# The Interface Between a Five-Stranded Minibinder and an AcrR-Family Regulator

The surface considered here is built mainly from one helix of the target, together with the loop that follows it and the start of the next helix. The helix offers a mix of small, apolar and polar side chains, and the loop adds exposed backbone and some charge. A separate helix contributes an acidic and a basic residue to the rim. The target is a DNA-binding transcriptional regulator of the AcrR family, from bacteria. All structures and binding outcomes below are computed, not measured.

Target sequence: MGRPREFDDTAAVDAAMEVFWRKGYEATTTQDLCDSTGLGRGSLYNAFGSKRGLYEAALRRYSVVGPQGQLEILERPGSVKERLRALMVWCVDVDMADPERKGCLAINAAVDASGRTSEIAELAHKQFVRLEQTICHLMAVGQSTGELSTERSPLQAARFFQSAYYGLRVLGKVTDDRAALLDVIEGTLSAL

The binder is an 85-residue minibinder that lays a five-stranded sheet on this surface.

Starting design: MKKLEKLLKEYKDKVEVKRKKNAILIHVIKDGKIVAYIVVYPYDNGDVELYIFLLKSPNKVEEFVLYHLSDEDELVEKVKEVIER

Here is the predicted structure of the unmutated complex.
Amino acid sequence: MGRPREFDDTAAVDAAMEVFWRKGYEATTTQDLCDSTGLGRGSLYNAFGSKRGLYEAALRRYSVVGPQGQLEILERPGSVKERLRALMVWCVDVDMADPERKGCLAINAAVDASGRTSEIAELAHKQFVRLEQTICHLMAVGQSTGELSTERSPLQAARFFQSAYYGLRVLGKVTDDRAALLDVIEGTLSAL
Amino acid sequence: MKKLEKLLKEYKDKVEVKRKKNAILIHVIKDGKIVAYIVVYPYDNGDVELYIFLLKSPNKVEEFVLYHLSDEDELVEKVKEVIER
Repeated sequence: MGRPREFDDTAAVDAAMEVFWRKGYEATTTQDLCDSTGLGRGSLYNAFGSKRGLYEAALRRYSVVGPQGQLEILERPGSVKERLRALMVWCVDVDMADPERKGCLAINAAVDASGRTSEIAELAHKQFVRLEQTICHLMAVGQSTGELSTERSPLQAARFFQSAYYGLRVLGKVTDDRAALLDVIEGTLSAL
Repeated sequence: MKKLEKLLKEYKDKVEVKRKKNAILIHVIKDGKIVAYIVVYPYDNGDVELYIFLLKSPNKVEEFVLYHLSDEDELVEKVKEVIER
């Protein structure tokens, strides 16, 4: 039985999530987490067990709040290619407008997972699978309307698109060349 | 896919079917609305990928299931189950 909680875990996790998102897992210190959450070292470890435990909590929180913008765009009216283009353009513009170029926490976590950890890898994978399923439905719709080729199954097409989409999220962290990213968008969509 | 085609003919008032080179695309209709997308994606070796998308609205999937099947009786059973939901 841990000590009684004296704070809102959601607020603490949100503050920690921001630090991990900005600095990455390895560069984030216990002092950074104390400063951002307002918790003493003892309280932080009693609530979350470790830096890794808090990072896992941040990832679980991100799986709730992070996908909302993506899903909103994919639910808009328009053709499948128009919606997929809107998503890719949106992520390029959002990522490039961010002065800290934080990108996607789930992708960052997957890249930072040196070797596999069961919980970090599982949390990232679950988030990736949810988007893959949404895109897979869109691919099936586009095939049914004749907009998209049936040379690949809906799942194969979805995996292709999602890999390119995640690649844009990574490139957007390090380049100022928007035209190069738009080339990727158009090349990806033309291959569908 | 003789058995699947027989099923689709039997339920012609409840489905819209588009046949593509590599896929059979089925929209399940209930009360004038599309309630499911089904993709039947057969391979040369007789295996079939069966994609089922149960819809909450035209642009929003409520549930997605993918089956890997090699038995046309099972394929027909799964498709019929969706049509009859």

In the starting model, the binder's Y51, F53 and F64 gather around the target's C136, while Y37, F53 and V61 contact H137. L25 rests on Q143, and K18 and H27 hydrogen-bond to S144. K20, N22, A23 and Y41 line the T150–S153 loop, and V39 touches P154. Each mutant below is compared with the working design, meaning the best design up to that point.

## The middle of the sheet and strand 1

The first mutant combines two swaps, L25H on strand 2 and Y51W on strand 4. It is predicted to weaken binding by a large margin, and the working design stays as it was. Before the swaps, the binder's L25 packs against the target's Q143, while Y51 covers C136, S153, P154 and L155 and hydrogen-bonds to S153. Afterwards the model finds no reliable placement for either new side chain. H25 is more polar than leucine and W51 is bulkier than tyrosine, but the two were made together, so the loss cannot be assigned to either.

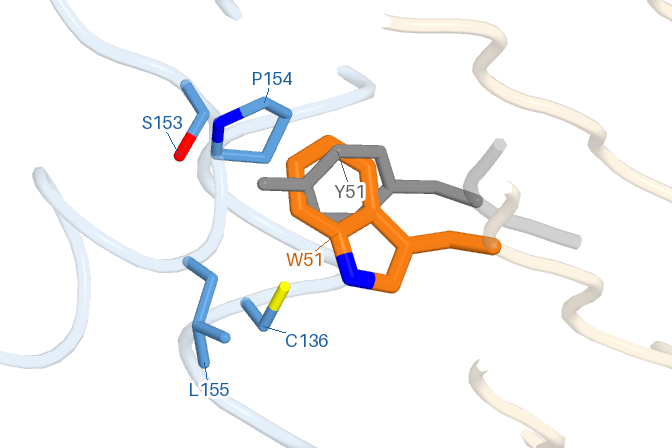
Close-up of Y51W, with the old side chain in gray, the new one in orange and target residues C136, S153, P154 and L155 in blue. The close-ups each come from a single predicted structure, whose polar contacts are dashed; the description keeps to bonds found in a majority of the models.

The next mutant carries K20R on strand 1, facing the end of the target's helix and the loop beyond. Predicted binding is far stronger, and R20 enters the working design. K20 only packs on the target's T150. R20 keeps that contact and adds side-chain hydrogen bonds to the backbone of Q143 and S144, although the binder's H27 no longer packs on S144. Arginine can form several hydrogen bonds at once, which probably accounts for much of the gain.

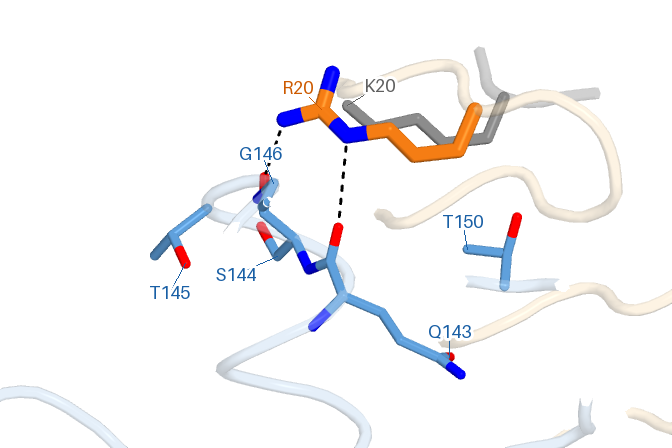
Close-up of K20R near target residues Q143, S144, T145, G146 and T150.

On strand 4, F53R replaces an aromatic side chain with a charged one over the target's helix. This mutant is much less likely to bind, by the model, and F53 is retained. F53 packs on C136, H137 and A140, whereas R53 touches H137 and V141 and leaves C136 and A140. R20 also loses both of its backbone hydrogen bonds, while H27 gains one to the backbone of S144. The likeliest reason is that a positive charge is a poor replacement for an aromatic ring on a largely apolar patch.

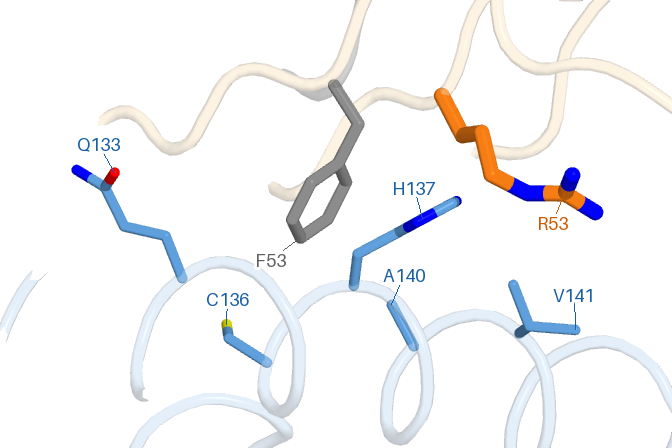
Close-up of F53R near target residues Q133, C136, H137, A140 and V141.

## Strand 5 and the margins of the sheet

V61I lengthens an aliphatic side chain on strand 5, beside the target's H137. The swap is predicted to improve binding, and I61 is carried forward. V61 packs on H137 alone; I61 packs on both H137 and Q133. The larger apolar surface plausibly explains the improvement.

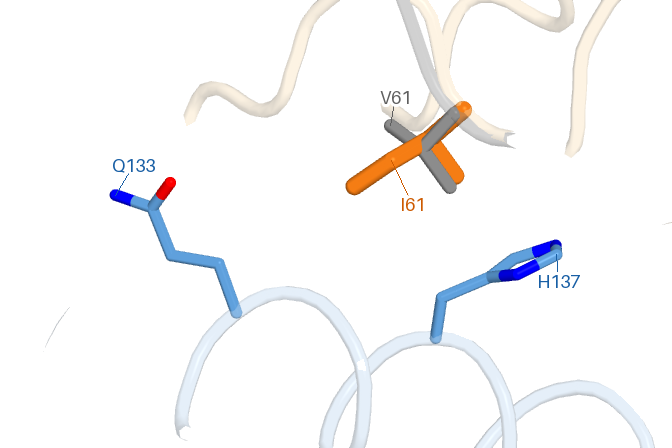
Close-up of V61I near target residues Q133 and H137.

E49M lies on strand 4, where E49 makes only slight contact with the target's S153. Predicted affinity is far lower, so E49 stays. M49 has no lasting contact with the target, yet so small a local loss hardly accounts for so large an effect. More is lost elsewhere: N22's backbone hydrogen bond to T150, Y41's to the backbone of S153, and Y51's to the backbone of L155. Trading a charged side chain for an apolar one may disturb this region, but the contacts do not show how.

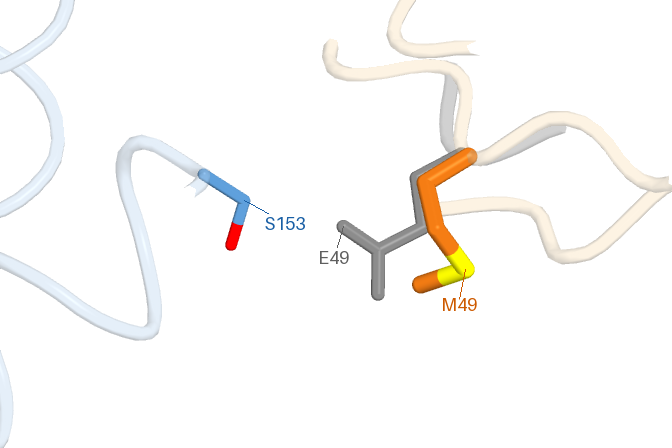
Close-up of E49M near target residue S153.

P58N changes a binder loop that only grazes H137. The mutant is predicted to bind less well, and P58 remains in the working design. N58 loses even the slight touch on H137. Nearby, the binder's K60 exchanges its packing on the target's E75 for a salt bridge with the same residue, which would not by itself suggest a poorer prediction. The contacts leave this result unexplained.

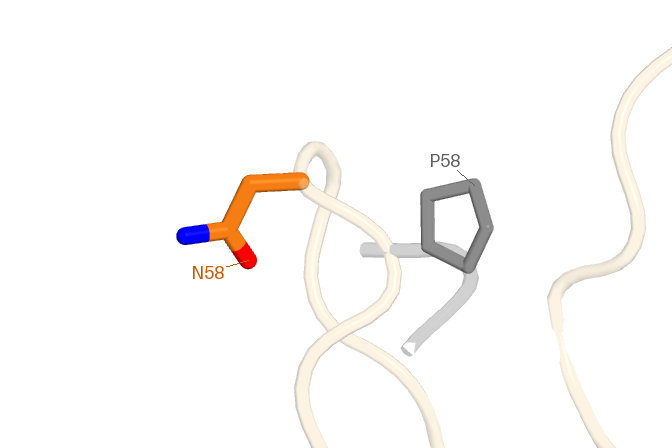
Close-up of P58N, with the old binder laid onto the new pose and no target residue close enough to be drawn.

Two swaps come together in the next mutant: Y43H on strand 3 and E49S on strand 4. Together they are predicted to impair binding, and neither is kept. Y43 had brushed S153 and Q156, and E49 had brushed S153; H43 and S49 hold no steady contact with the target. Meanwhile Y37 gains hydrogen bonds to S144 and to the backbone of A140, evidently without making up the difference. Both new side chains are smaller, which fits the lost contacts, but the pair does not show which swap matters more.

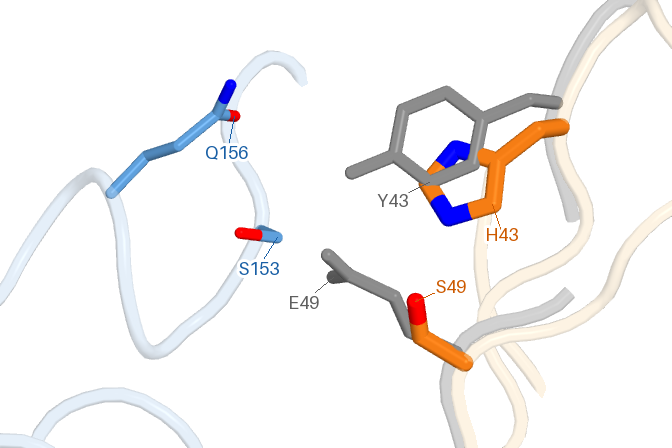
Close-up of Y43H and E49S near target residues S153 and Q156.

## The loop at position 22 and its neighbouring strands

N22K, in the loop after strand 1, is paired with Y37L on strand 3. Predicted binding is stronger, and both swaps join the working design. N22 hydrogen-bonds to T150 through its own backbone, and its side chain bonds to the backbone of T150. K22 keeps the first bond, gives up the second, and forms a salt bridge with the target's E151. Y37 packs on V141; L37 packs on V141 and A140. H27 loses its hydrogen bond to S144. A new salt bridge and a better apolar fit are both reasonable explanations, and this mutant alone cannot separate them.

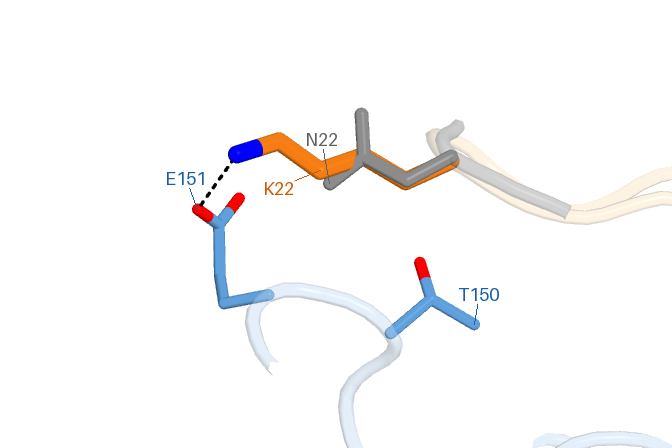
Close-up of N22K near target residues T150 and E151.

K22N restores asparagine at position 22 while leaving L37 in place. Predicted affinity is about the same, so the working design keeps K22. The salt bridge with E151 disappears, and the side-chain hydrogen bond to the backbone of T150 returns; E49 also gains a hydrogen bond to S153. One polar contact seems to stand in for the other. Because this mutant is the earlier design with Y37L alone, it suggests that L37 supplies most of the preceding gain.

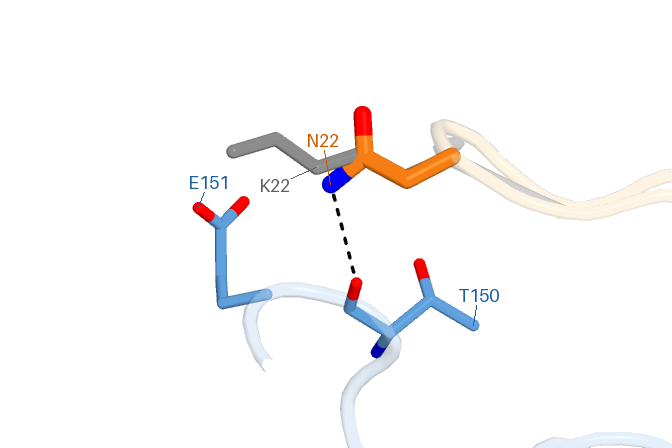
Close-up of K22N near target residues T150 and E151.

L25R puts a charged side chain on strand 2, against the target's helix. Predicted binding is far weaker, and L25 is retained. In the working design L25 packs on A140, Q143 and S144. R25 gains a hydrogen bond to Q143 but loses A140, and K22 drops its backbone hydrogen bond to T150 and its packing on T150 and E151. A charged group is probably a poor match for the apolar contact that leucine makes here.

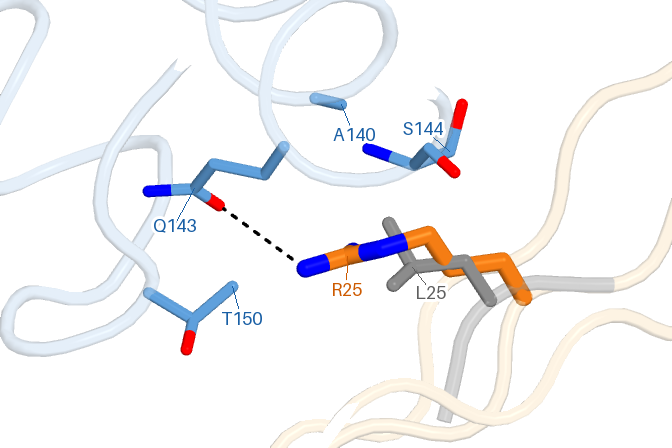
Close-up of L25R near target residues A140, Q143, S144 and T150.

## From the E75–R83 rim to strands 1 and 2

N59Q, in the loop before strand 5, is combined with I61L on that strand. The pair leaves predicted binding essentially unchanged, and the working design keeps N59 and I61. N59 packs on the target's E75 and hydrogen-bonds to R83; Q59 keeps only the packing. L61 touches Q133 and H137 just as I61 does. Leucine and isoleucine are similar in size and polarity, which fits the unchanged contacts at position 61.

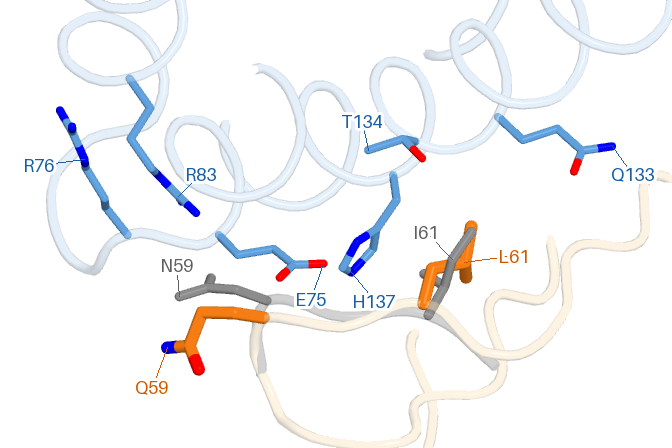
Close-up of N59Q and I61L near target residues E75, R76, R83, Q133, T134 and H137.

A23S adds a hydroxyl group on strand 2, where the binder meets T150. The mutant is less likely to bind, by the model, and A23 stays. A23 packs on T150, whereas S23 only skims T150 and Q143. A new hydrogen bond from E49 to S153 does not offset the change. The more polar side chain may suit this close contact less well.

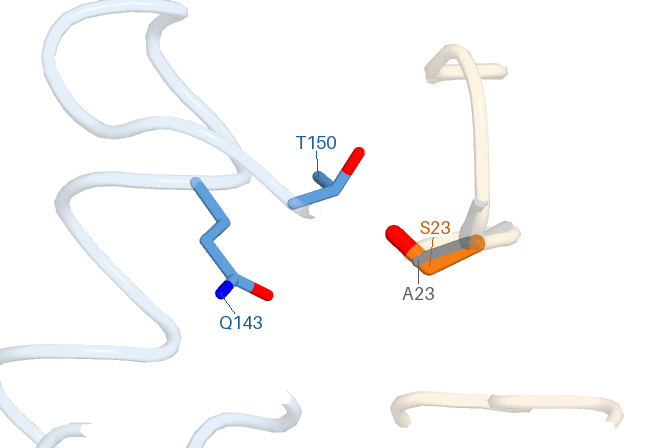
Close-up of A23S near target residues Q143 and T150.

K18R exchanges one positively charged side chain for another on strand 1. It brings no clear change in predicted affinity, and K18 is kept. Both side chains make only a slight contact with S144. With the charge preserved and so little contact to alter, a neutral result is unsurprising.

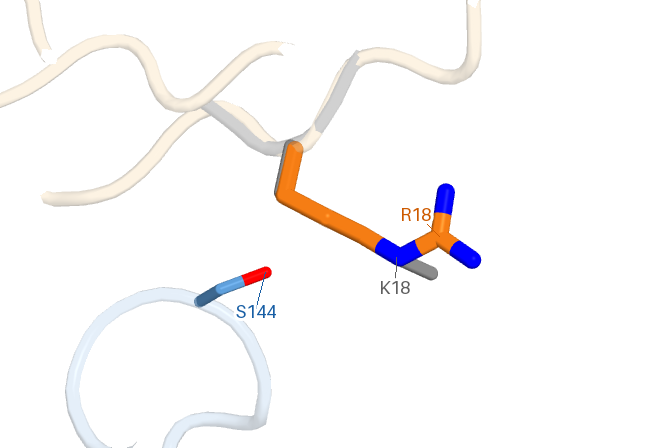
Close-up of K18R near target residue S144.

N59F returns to the loop before strand 5, this time with an aromatic side chain. Predicted binding is again about level with that of the working design, which keeps N59. The hydrogen bond to R83 is lost, but F59 packs on R83 as well as E75. Added packing may compensate for the missing polar contact.

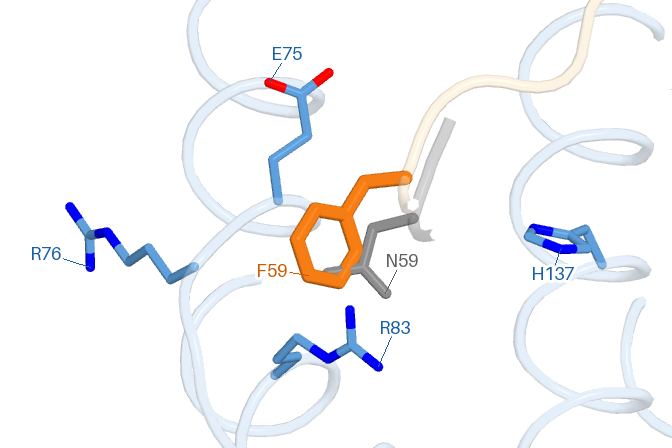
Close-up of N59F near target residues E75, R76, R83 and H137.

P58S alters the neighbouring loop position. The model sees no clear difference in predicted binding, and P58 is retained. Proline and serine alike merely graze H137, so the interface has little to register.

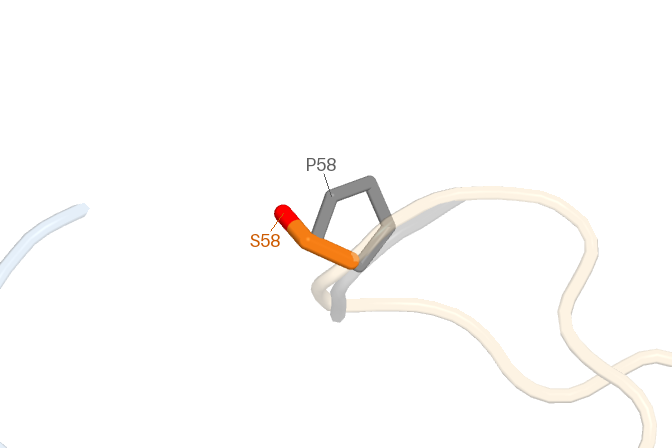
Close-up of P58S, with no target residue close enough to be drawn.

## Strands 1 and 3 beside the T150–S153 loop

R20E reverses the charge at position 20 on strand 1. It is predicted to weaken binding, so R20 stays. E20 still packs on T150 but loses the hydrogen bonds to the backbone of Q143 and S144. K22's backbone hydrogen bond to T150, Y41's packing on P154 and I61's packing on Q133 go too. The negative side chain evidently cannot replace arginine's hydrogen bonds here.

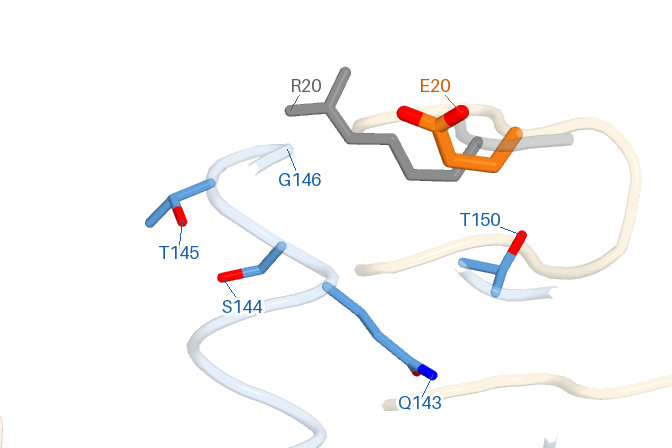
Close-up of R20E near target residues Q143, S144, T145, G146 and T150.

Y41W swaps one aromatic residue for another on strand 3. Predicted affinity is about equal, and the working design keeps Y41. Y41 packs on T150, R152, S153 and P154, and hydrogen-bonds to the backbone of T150, E151 and S153. W41 keeps all the packing and none of those hydrogen bonds, while K22 loses its contacts with E151 and A23 its packing on T150. The preserved aromatic packing may balance these losses.

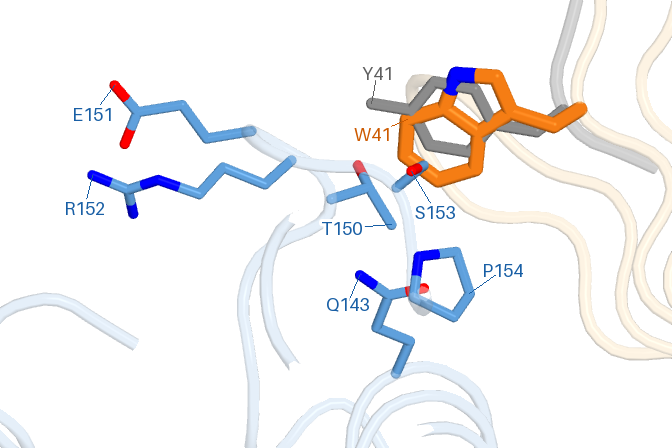
Close-up of Y41W near target residues Q143, T150, E151, R152, S153 and P154.

## The assembled interface

The best design overall is the mutant that introduced N22K and Y37L, which also carries K20R and V61I. Its predicted binding is far stronger than that of the starting design.

Final design: MKKLEKLLKEYKDKVEVKRRKKAILIHVIKDGKIVALIVVYPYDNGDVELYIFLLKSPNKIEEFVLYHLSDEDELVEKVKEVIER

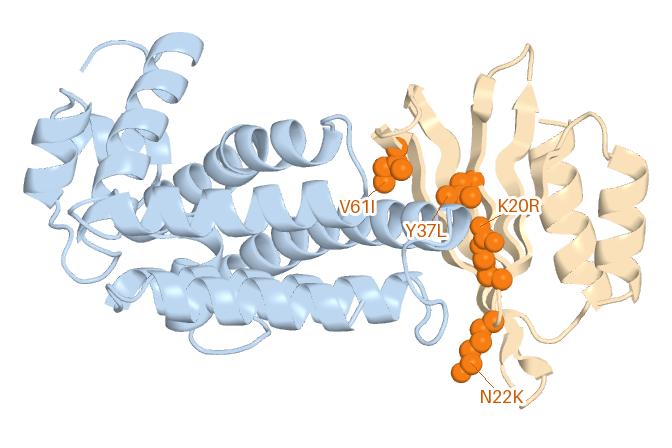
The whole final complex, with the target in pale blue, the binder in pale orange and the side chains that differ from the start as orange spheres.

## What this target wants from a binder

The predictions favor an apolar centre over the target's helix. Position 53 calls for an aromatic side chain rather than a charged one, and position 25 for leucine rather than arginine. Position 37 appears to prefer leucine to tyrosine against A140 and V141. At position 61, isoleucine is favored over valine, and leucine, tried only alongside N59Q, seems to serve about as well.

Around this centre, polar groups help where they reach exposed backbone. Position 20 is the clearest case: arginine is favored over both lysine and glutamate, and only arginine bonds to the backbone of Q143 and S144. Position 22 accepts lysine or asparagine, each with its own polar contact to the loop. Position 41 accepts a large aromatic side chain, either tyrosine or tryptophan, and position 23 favors alanine over serine.

The margins are more mixed. Position 59 tolerates asparagine, phenylalanine and, alongside I61L, glutamine, so the hydrogen bond to R83 seems dispensable. Position 18 accepts either lysine or arginine. Position 58 accepts serine but not, by prediction, asparagine, for reasons the contacts do not reveal. Glutamate at position 49 is best left alone: methionine is strongly disfavored, while serine was tried only with Y43H. Y51 makes extensive contacts, but its one replacement came with L25H, so its own importance remains unsettled.

The main things to avoid are charge on the apolar centre, a negative side chain at position 20, and the assumption that a residue with little contact can be changed freely.